An aspartate on a short helical turn, surrounded by other acidic residues, marks this site on diphthamide biosynthesis protein 3 from Boreoeutheria. The binder is an antibody Fv. Every structure and binding outcome here comes from prediction, and none from measurement.

Target sequence: MVVFHDEVEIEDFQYDEDSETYFHPCLCGDNFSITKEDLENGEDVATCPSCSLIIKVIYDKDQFMCGETVPPPSINKELVQR

Starting Fv: VH: QVQLQESGPGLVKPSETLSLTCTVSGGSISSAAYYWGWIRQPPGKGLEWIGSISFSGSTYYNPSLKSRVTISVDTSKNQFSLKMNSMTAADTAVYYCARILMLEAGFFGGGPRRKIAYWGQGTLVTVSS VL: QSALTQPPSVSGAPGQRVAISCTGSSANIGDDNEVHWYQQLPRTAPKLLIYGNDKRKSGVPDRFSGSQSGTSASLVITGLQPEDEADYFCQSFDDSLDALVFGTGTKVTVL

A model of the two together, with the target as the first chain:
């Protein structure tokens, strides 16, 4: 049985454009994290690498899973390849 | 799913103390990002923040109510509580508990501070003899 | 007195645009003091609509939008629908009071 420490809406994460990763603070002083790619693949679990706590990420999967949906205004890998 | 539920008496006599408890389910009250708050609304009127508490016990009170309010937390029960002394008819209101985002500027910059996405359903407290 | 002032009521016909102002001061609107907006249907808890001045909560239709300029904020509802009839409250943090503050509330009526 999976027991989540908390449920956190994606709007309560801070996005880092360089790593393309969403972060939310953990009690241990590290962060829960989930990547943009994980969200695009339908993942909804963020983990804290230091204490192994997990939280459920609440988000609109259509925003991230639909190929026609443009992600939040962040630079994606295609700009690097031009 | 994280839910908050108020419990306590619906009727309080003038001059007595209101005591309410909020039970948090589906998530832990122990949080680095959220504070736990009480907000009230007199019938047909606006919302008033009463105060907030962190899981470690740090309290923040509305200055207009501070002299008669005590908020406490019991992490072992996943609950936090409100006590308000010297109740009067003006204190008749619906009382809500809430999870308040308190992310400060820092690690990745500031998030949207003090937003309240999760509310209890509310409990009416009437002050009457 | 409330630190944030809203008009007591606004109204519009279905499909029309309504705007709700939230007037504050330099102590509570602007810079680091962002405005959030809540919809409250009768006998229910407030529901977050807009946070951080202009960001829609997940699931909120795009006909709701928020903005902030100077010491004021605005909630705009376009394409007004009957289900939008509710009370609306703005909320921020007041640095001088060291307190969360709510607006006086606005009843939206759909004609």
């Amino acid at each position: 049985m999976v027991v989540f420490h908390d449920e956190v809406e994606i709007e309560d994460f801070q996005y880092d454009e360089d790593s393309e990763t969403y972060f939310h603070p953990c009690l241990c002083g590290d962060n829960f994290s989930i990547t943009k790619e994980d969200l695009e693949n339908g993942e909804d679990v963020a983990t804290c690498p230091s204490c192994s706590l997990i939280i459920k990420v609440i988000y609109d999967k259509d925003q991230f899973m639909c190929g026609e949906t443009v992600p939040p205004p962040s630079i994606n890998k295609e700009l690097v390849q031009r | 799913q994280v839910q908050l539920q108020e419990s306590g008496p619906g009727l309080v006599k003038p001059s007595e103390t209101l005591s309410l408890t909020c039970t948090v389910s589906g998530g832990s009250i122990s949080s680095a990002a959220y504070y736990w708050g009480w907000i009230r609304q007199p019938p047909g009127k606006g919302l008033e923040w009463i105060g907030s508490i962190s899981f470690s016990g740090s309290t923040y009170y509305n200055p207009s109510l501070k002299s008669r309010v005590t908020i406490s937390v019991d992490t072992s029960k996943n609950q936090f509580s409100l006590k308000m002394n010297s109740m009067t008819a003006a204190d008749t209101a619906v009382y809500y508990c809430a999870r308040i985002l308190m992310l400060e500027a820092g690690f990745f910059g500031g998030g949207p501070r003090r937003k309240i996405a999760y509310w209890g359903q509310g409990t009416l407290v009437t002050v009457s003899s | 007195q409330s630190a944030l002032t809203q008009p007591p009521s606004v109204s519009g016909a279905p499909g029309q645009r309504v705007a709700i102002s939230c007037t504050g001061s330099s102590a509570n609107i602007g810079d680091d003091n962002e405005v959030h907006w809540y919809q409250q249907l009768p006998r229910t808890a407030p529901k977050l609509l807009i946070y951080g001045n202009d960001k829609r909560k997940s699931g909120v239709p795009d006909r709701f939008s928020g903005s902030q300029s100077g010491t004021s904020a605005s909630l705009v509802i376009t394409g007004l629908q009957p289900e939008d009839e509710a009370d609306y409250f703005c909320q921020s943090f007041d640095d001088s009071l060291d307190a969360l503050v709510f607006g006086t509330g606005t009843k939206v009526t759909v004609l």

Binder residues are labelled HC (heavy chain) or LC (light chain), and unlabelled residues are the target's. Numbering is sequential along each chain and follows no antibody scheme.

In the starting model, our initial reference, that aspartate, Asp12, meets HC Tyr34, HC Leu101 and HC Lys115. HC Arg99 pairs with Asp6 and LC Lys57 with Glu9. CDR-H1 runs past His5, while nonpolar side chains cover Phe23, Pro25 and Leu27.

## Mutant 1: HC 34 and 108

Relative to the reference, HC Tyr34Gln with HC Phe108His greatly weakens the predicted association. HC Tyr34 normally hydrogen-bonds to Asp12 and leans on His24, while HC Phe108 covers Gln14, Asp16 and Phe23. Smaller polar groups probably fill these spaces poorly, but the mutant cannot be placed reliably, and either mutation could be responsible.

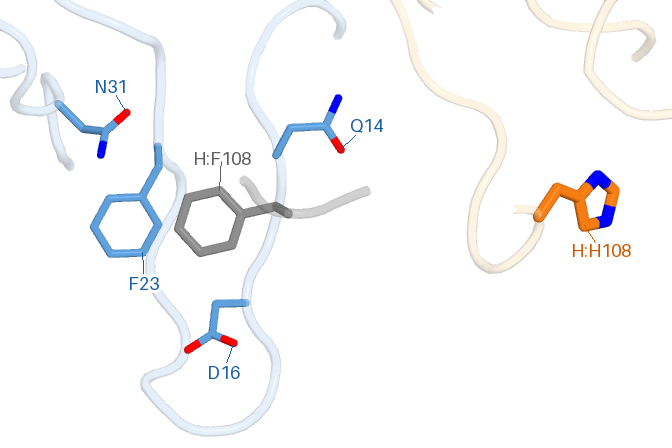
HC Phe108His laid onto the reference pose, with the old side chain gray, the new one orange, and target Gln14, Asp16, Phe23 and Asn31 blue. Throughout, dashed lines are the polar contacts of just the one model drawn; only those that persist from model to model count as bonds in the text.

## Mutant 2: HC 101 and 111

The binder takes HC Leu101His and HC Gly111Leu, with no net effect on modelled binding. Histidine rests against Asp12 as the original leucine does, and HC Leu111 finds no lasting partner. A new contact between HC Phe107 and Pro25 brings no evident benefit.

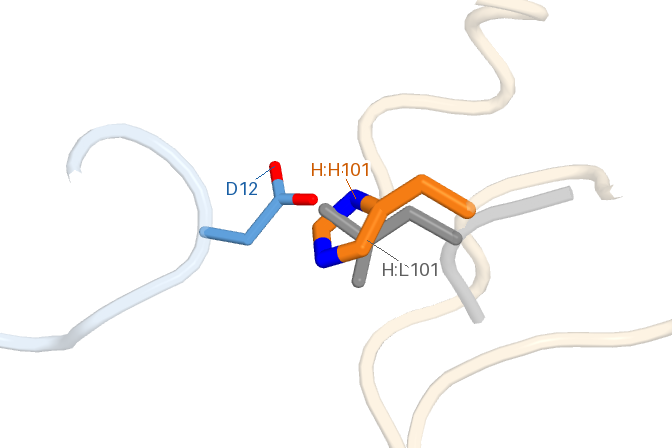
HC Leu101His beside target Asp12.

## Mutant 3: HC 107 and LC 58

When HC Phe107Asn and LC Ser58Thr are introduced, the predicted complex is about as tight as before. The HC Phe107 ring has no steady contact to lose, and asparagine only grazes Asn31. Threonine keeps the backbone hydrogen bond to Glu11 and adds another, perhaps merely replacing one to water.

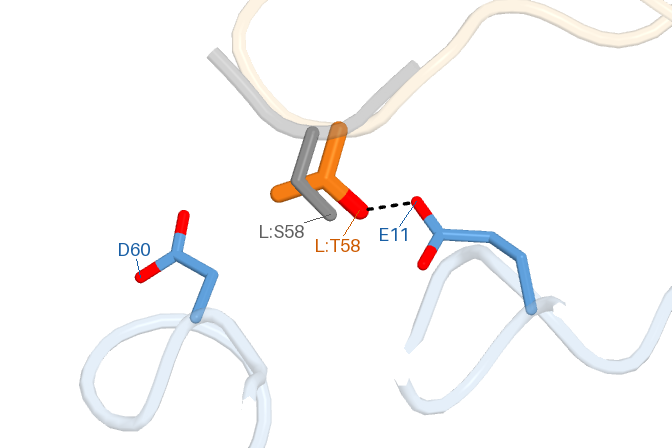
LC Ser58Thr with target Glu11 and Asp60.

## Mutant 4: HC 27, 28 and 34

Checked in silico, HC Gly27Val, HC Ser28Glu and HC Tyr34Asp look like a major downgrade. No dependable pose emerges. Two carboxylates enter a loop facing an acidic surface, one replacing the ring against Asp12, so repulsion and lost packing are plausible causes.

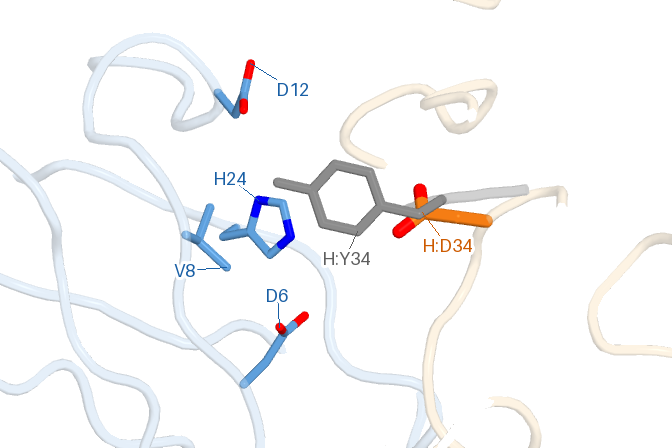
HC Tyr34Asp with target Asp6, Val8, Asp12 and His24.

## Mutant 5: HC 27, 30 and 112

HC Gly27Ser, HC Ser30Asn and HC Pro112Val yield a binder predicted to be roughly equivalent to the reference. Serine hydrogen-bonds to Asp6, asparagine preserves the backbone bond to His5, and valine gives up a glancing touch on Glu11. LC Lys57 gains a salt bridge to Glu11, but the added polar contacts bring no net gain.

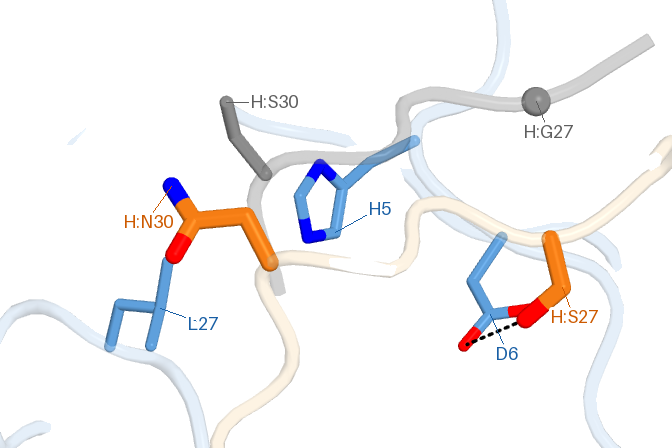
HC Ser30Asn and HC Gly27Ser with target His5, Asp6 and Leu27.

## Mutant 6: HC 27, 30 and 99

If HC Gly27Thr, HC Ser30Asn and HC Arg99Asn are made, the Fv is expected to bind far worse. Its placement becomes uncertain. Since mutant 5 tolerates HC Asn30 and a small polar residue at HC 27, suspicion falls on losing the arginine, which holds both the Asp6 carboxylate and the Glu7 backbone.

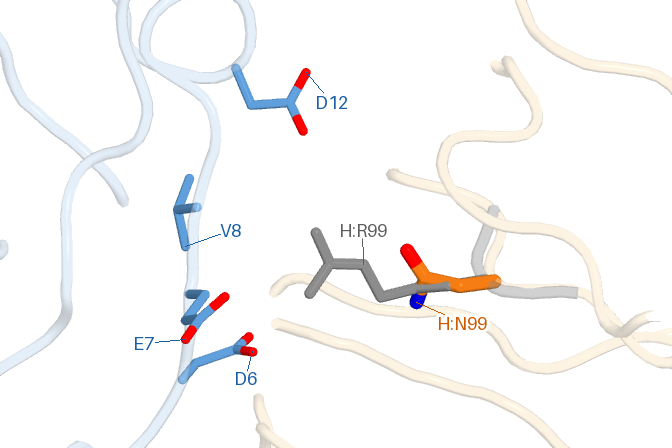
HC Arg99Asn laid onto the reference pose, with target Asp6, Glu7, Val8 and Asp12.

## Mutant 7: HC 55 and 99

Against the reference, HC Phe55Ile with HC Arg99Tyr weakens the computed association. Again there is no trustworthy pose. Tyrosine cannot replace the salt bridge to Asp6, although removing the HC Phe55 ring from Leu27 may also contribute.

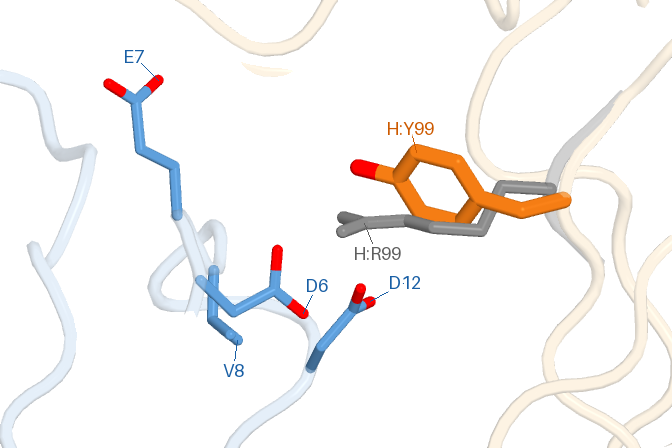
HC Arg99Tyr laid onto the reference pose, with target Asp6, Glu7, Val8 and Asp12.

## Mutant 8: HC 34 and 108

The mutations are HC Tyr34Ile and HC Phe108Tyr, and what follows is severe impairment of predicted binding. The model offers no convincing placement. HC 108 stays aromatic this time, so the likelier cause is isoleucine, which cannot hydrogen-bond to Asp12 through its side chain.

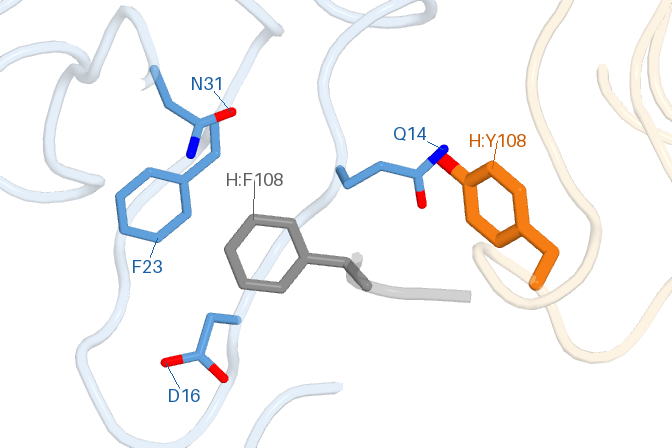
HC Phe108Tyr laid onto the reference pose, with target Gln14, Asp16, Phe23 and Asn31.

## Mutant 9: HC 28 and 110

With HC Ser28Asn and HC Gly110Phe introduced, the modelled complex is tighter. The asparagine amide bonds to both the side chain and backbone of His5, and its own backbone bonds to Asp6. The phenylalanine reaches Leu79, while HC Arg99 switches from Asp6 and Glu7 to Asp12. Either mutation could explain the gain, and both enter the new reference.

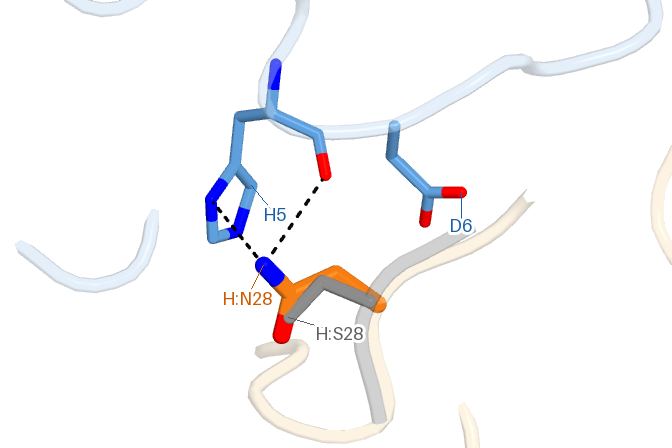
HC Ser28Asn with target His5 and Asp6, the old binder laid onto the new pose.

## Mutant 10: HC 110 and 116, LC 31

In silico, HC Phe110Gly, HC Ile116Val and LC Asp31Ala look like an upgrade. The pose shifts, HC Arg99 returns to Asp6 and Glu7, and the Leu79 contact proves dispensable. None of the new residues steadily touches the target, so their contacts do not explain the gain, though shedding negative charge may help. This becomes the reference.

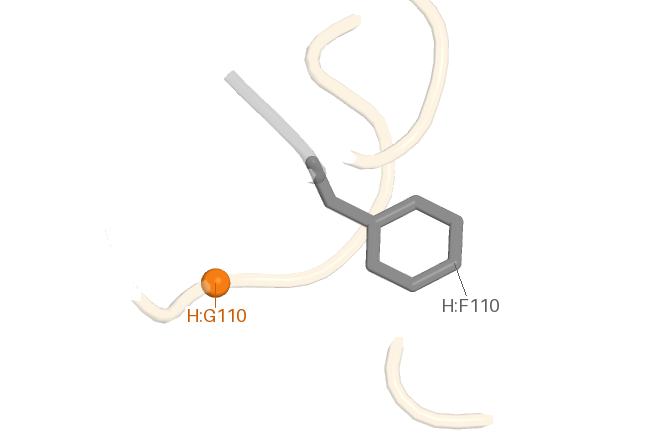
HC Phe110Gly, the old binder laid onto the new pose, with no target residue near enough to draw.

## Mutant 11: HC 31 and 107

HC Ser31Asp and HC Phe107Trp together yield a much looser binder in the prediction. The aspartate hydrogen-bonds to His24 but sits close to Asp6, where repulsion is likely. Tryptophan loses the contact that HC Phe107 now makes with Gln14, and HC Ala32 comes off Pro25 and Cys26. Both mutations may contribute.

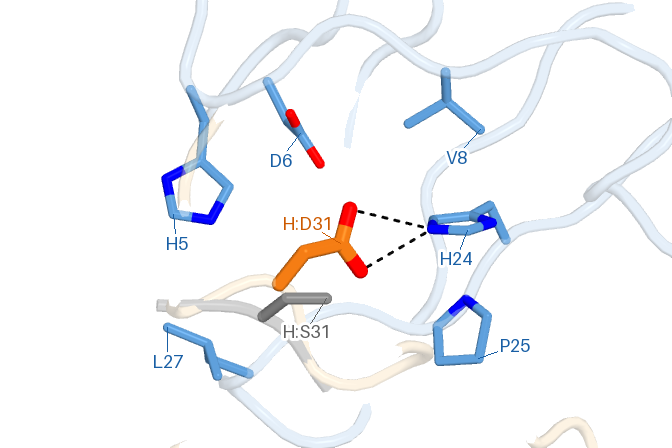
HC Ser31Asp with target His5, Asp6, Val8, His24, Pro25 and Leu27.

## Mutant 12: HC 30, 34 and 99

If we make HC Ser30Ala, HC Tyr34His and HC Arg99Asn, predicted binding is far worse. The Fv shifts, leaving all three residues near Leu27, and HC Asn28 loses its bonds to His5 and Asp6. Removing partners of Asp6 and Asp12 together probably lets the loops slip out of register.

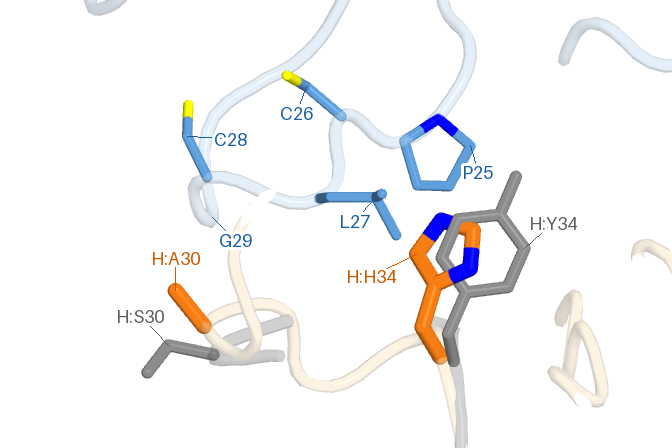
HC Tyr34His and HC Ser30Ala with target Pro25 through Gly29, the old binder laid onto the new pose.

## Mutant 13: HC 28 and 115

Relative to the reference, HC Asn28Ser with HC Lys115Arg leaves the modelled association essentially unaltered. Arginine keeps the Asp12 salt bridge while lying against Glu11 and bonding to its backbone. Serine gives up the amide's bonds to His5, so a gain and a loss may cancel. Neither mutation is kept.

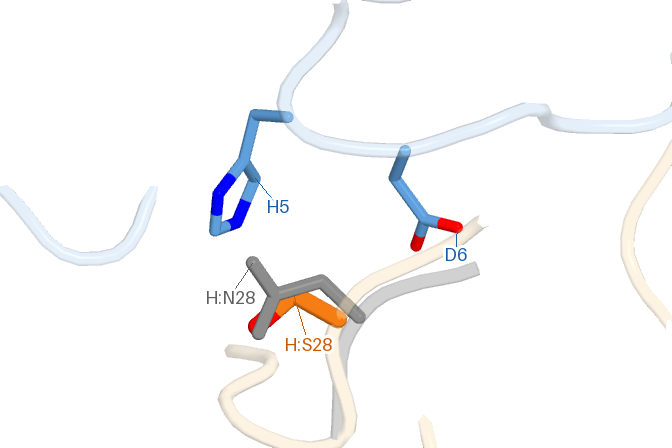
HC Asn28Ser with target His5 and Asp6.

## Mutant 14: HC 31 and 34

The binder receives HC Ser31Asp and HC Tyr34Val, and computed binding is badly impaired. There is no reliable pose to inspect, but two earlier suspects coincide: a carboxylate near Asp6, and removal of the ring that contacts Val8, Asp12 and His24.

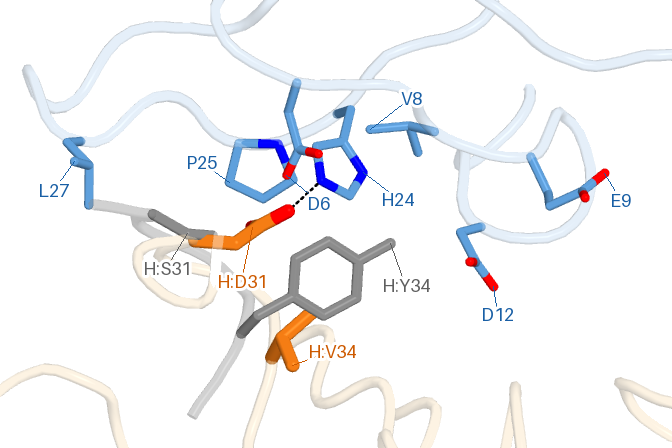
HC Tyr34Val and HC Ser31Asp with target residues including Asp6, Val8, Asp12 and His24.

## Mutant 15: HC 113 and 115

When HC Arg113Lys and HC Lys115Arg are introduced, the predicted complex is tighter. HC 113 surrenders its bond to the Glu11 backbone, and HC Arg115 takes it up, its broad guanidinium also pairing with Asp12. As in mutant 13, HC Phe107 settles onto Phe23 and His24. Retaining HC Asn28 may let the arginine's benefit show, although HC Lys113 could contribute. Both mutations join the reference.

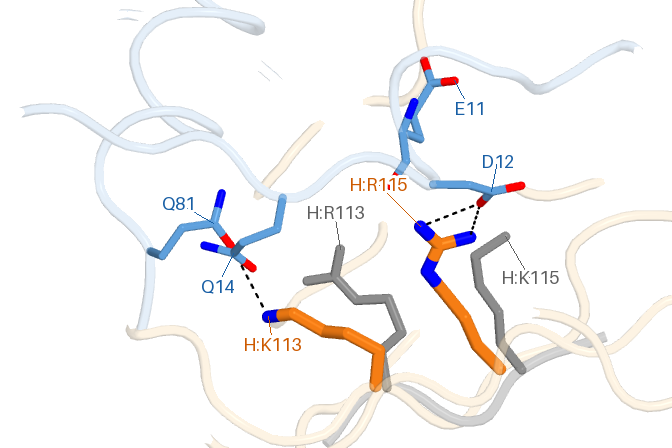
HC Lys115Arg and HC Arg113Lys with target Glu11, Asp12, Gln14 and Gln81.

## Mutant 16: HC 55 and 108

Checked computationally, HC Phe55Tyr with HC Phe108Ile looks like a wash. Tyrosine still rests on Leu27, and isoleucine keeps Phe23 while exchanging Asn31 for Gln14 and Asp16. Nonpolar bulk may therefore suffice at HC 108. The reference stands.

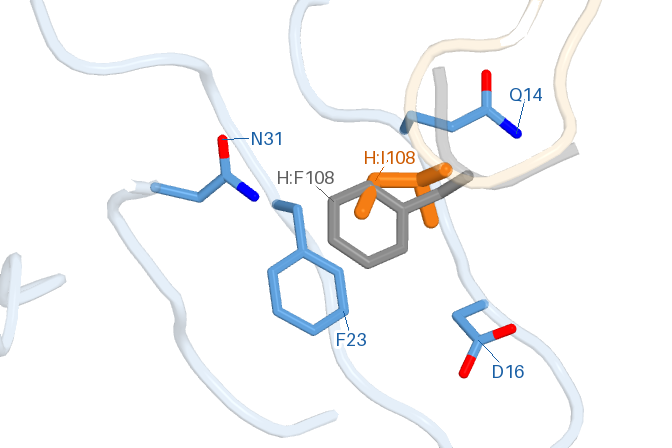
HC Phe108Ile with target Gln14, Asp16, Phe23 and Asn31.

## What the target wants

The best design is mutant 15, predicted to bind far better than the start, with a confidently modelled interface. It carries HC Ser28Asn, HC Arg113Lys, HC Lys115Arg, HC Ile116Val and LC Asp31Ala.

Final Fv: VH: QVQLQESGPGLVKPSETLSLTCTVSGGNISSAAYYWGWIRQPPGKGLEWIGSISFSGSTYYNPSLKSRVTISVDTSKNQFSLKMNSMTAADTAVYYCARILMLEAGFFGGGPKRRVAYWGQGTLVTVSS VL: QSALTQPPSVSGAPGQRVAISCTGSSANIGADNEVHWYQQLPRTAPKLLIYGNDKRKSGVPDRFSGSQSGTSASLVITGLQPEDEADYFCQSFDDSLDALVFGTGTKVTVL

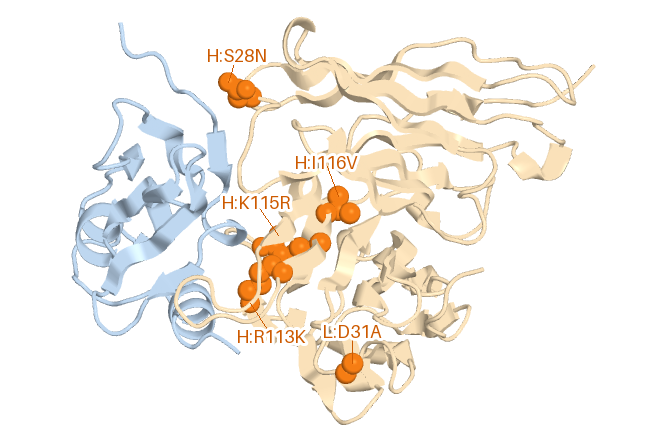
The whole final complex, with the target pale blue, the binder pale orange and side chains that differ from the start as orange spheres.

The predictions favor well-placed positive charges along the acidic stretch: HC Arg99 at Asp6, HC Arg115 at Glu11 and Asp12, and LC Lys57 at Glu9. They also favor tyrosine at HC 34, offering a ring to Val8 and His24 and a hydroxyl to Asp12, and probably an amide at HC 28 for His5. Nonpolar groups at HC 32, 33, 55, 103, 107 and 108 cover the stretch from Phe23 to Leu27, with some latitude at HC 55 and 108.

They argue against replacing HC Tyr34 or HC Arg99 and against adding carboxylates to CDR-H1, since every such mutant has weaker predicted binding. Because mutations always come in combination here, these preferences are inferred from recurring patterns.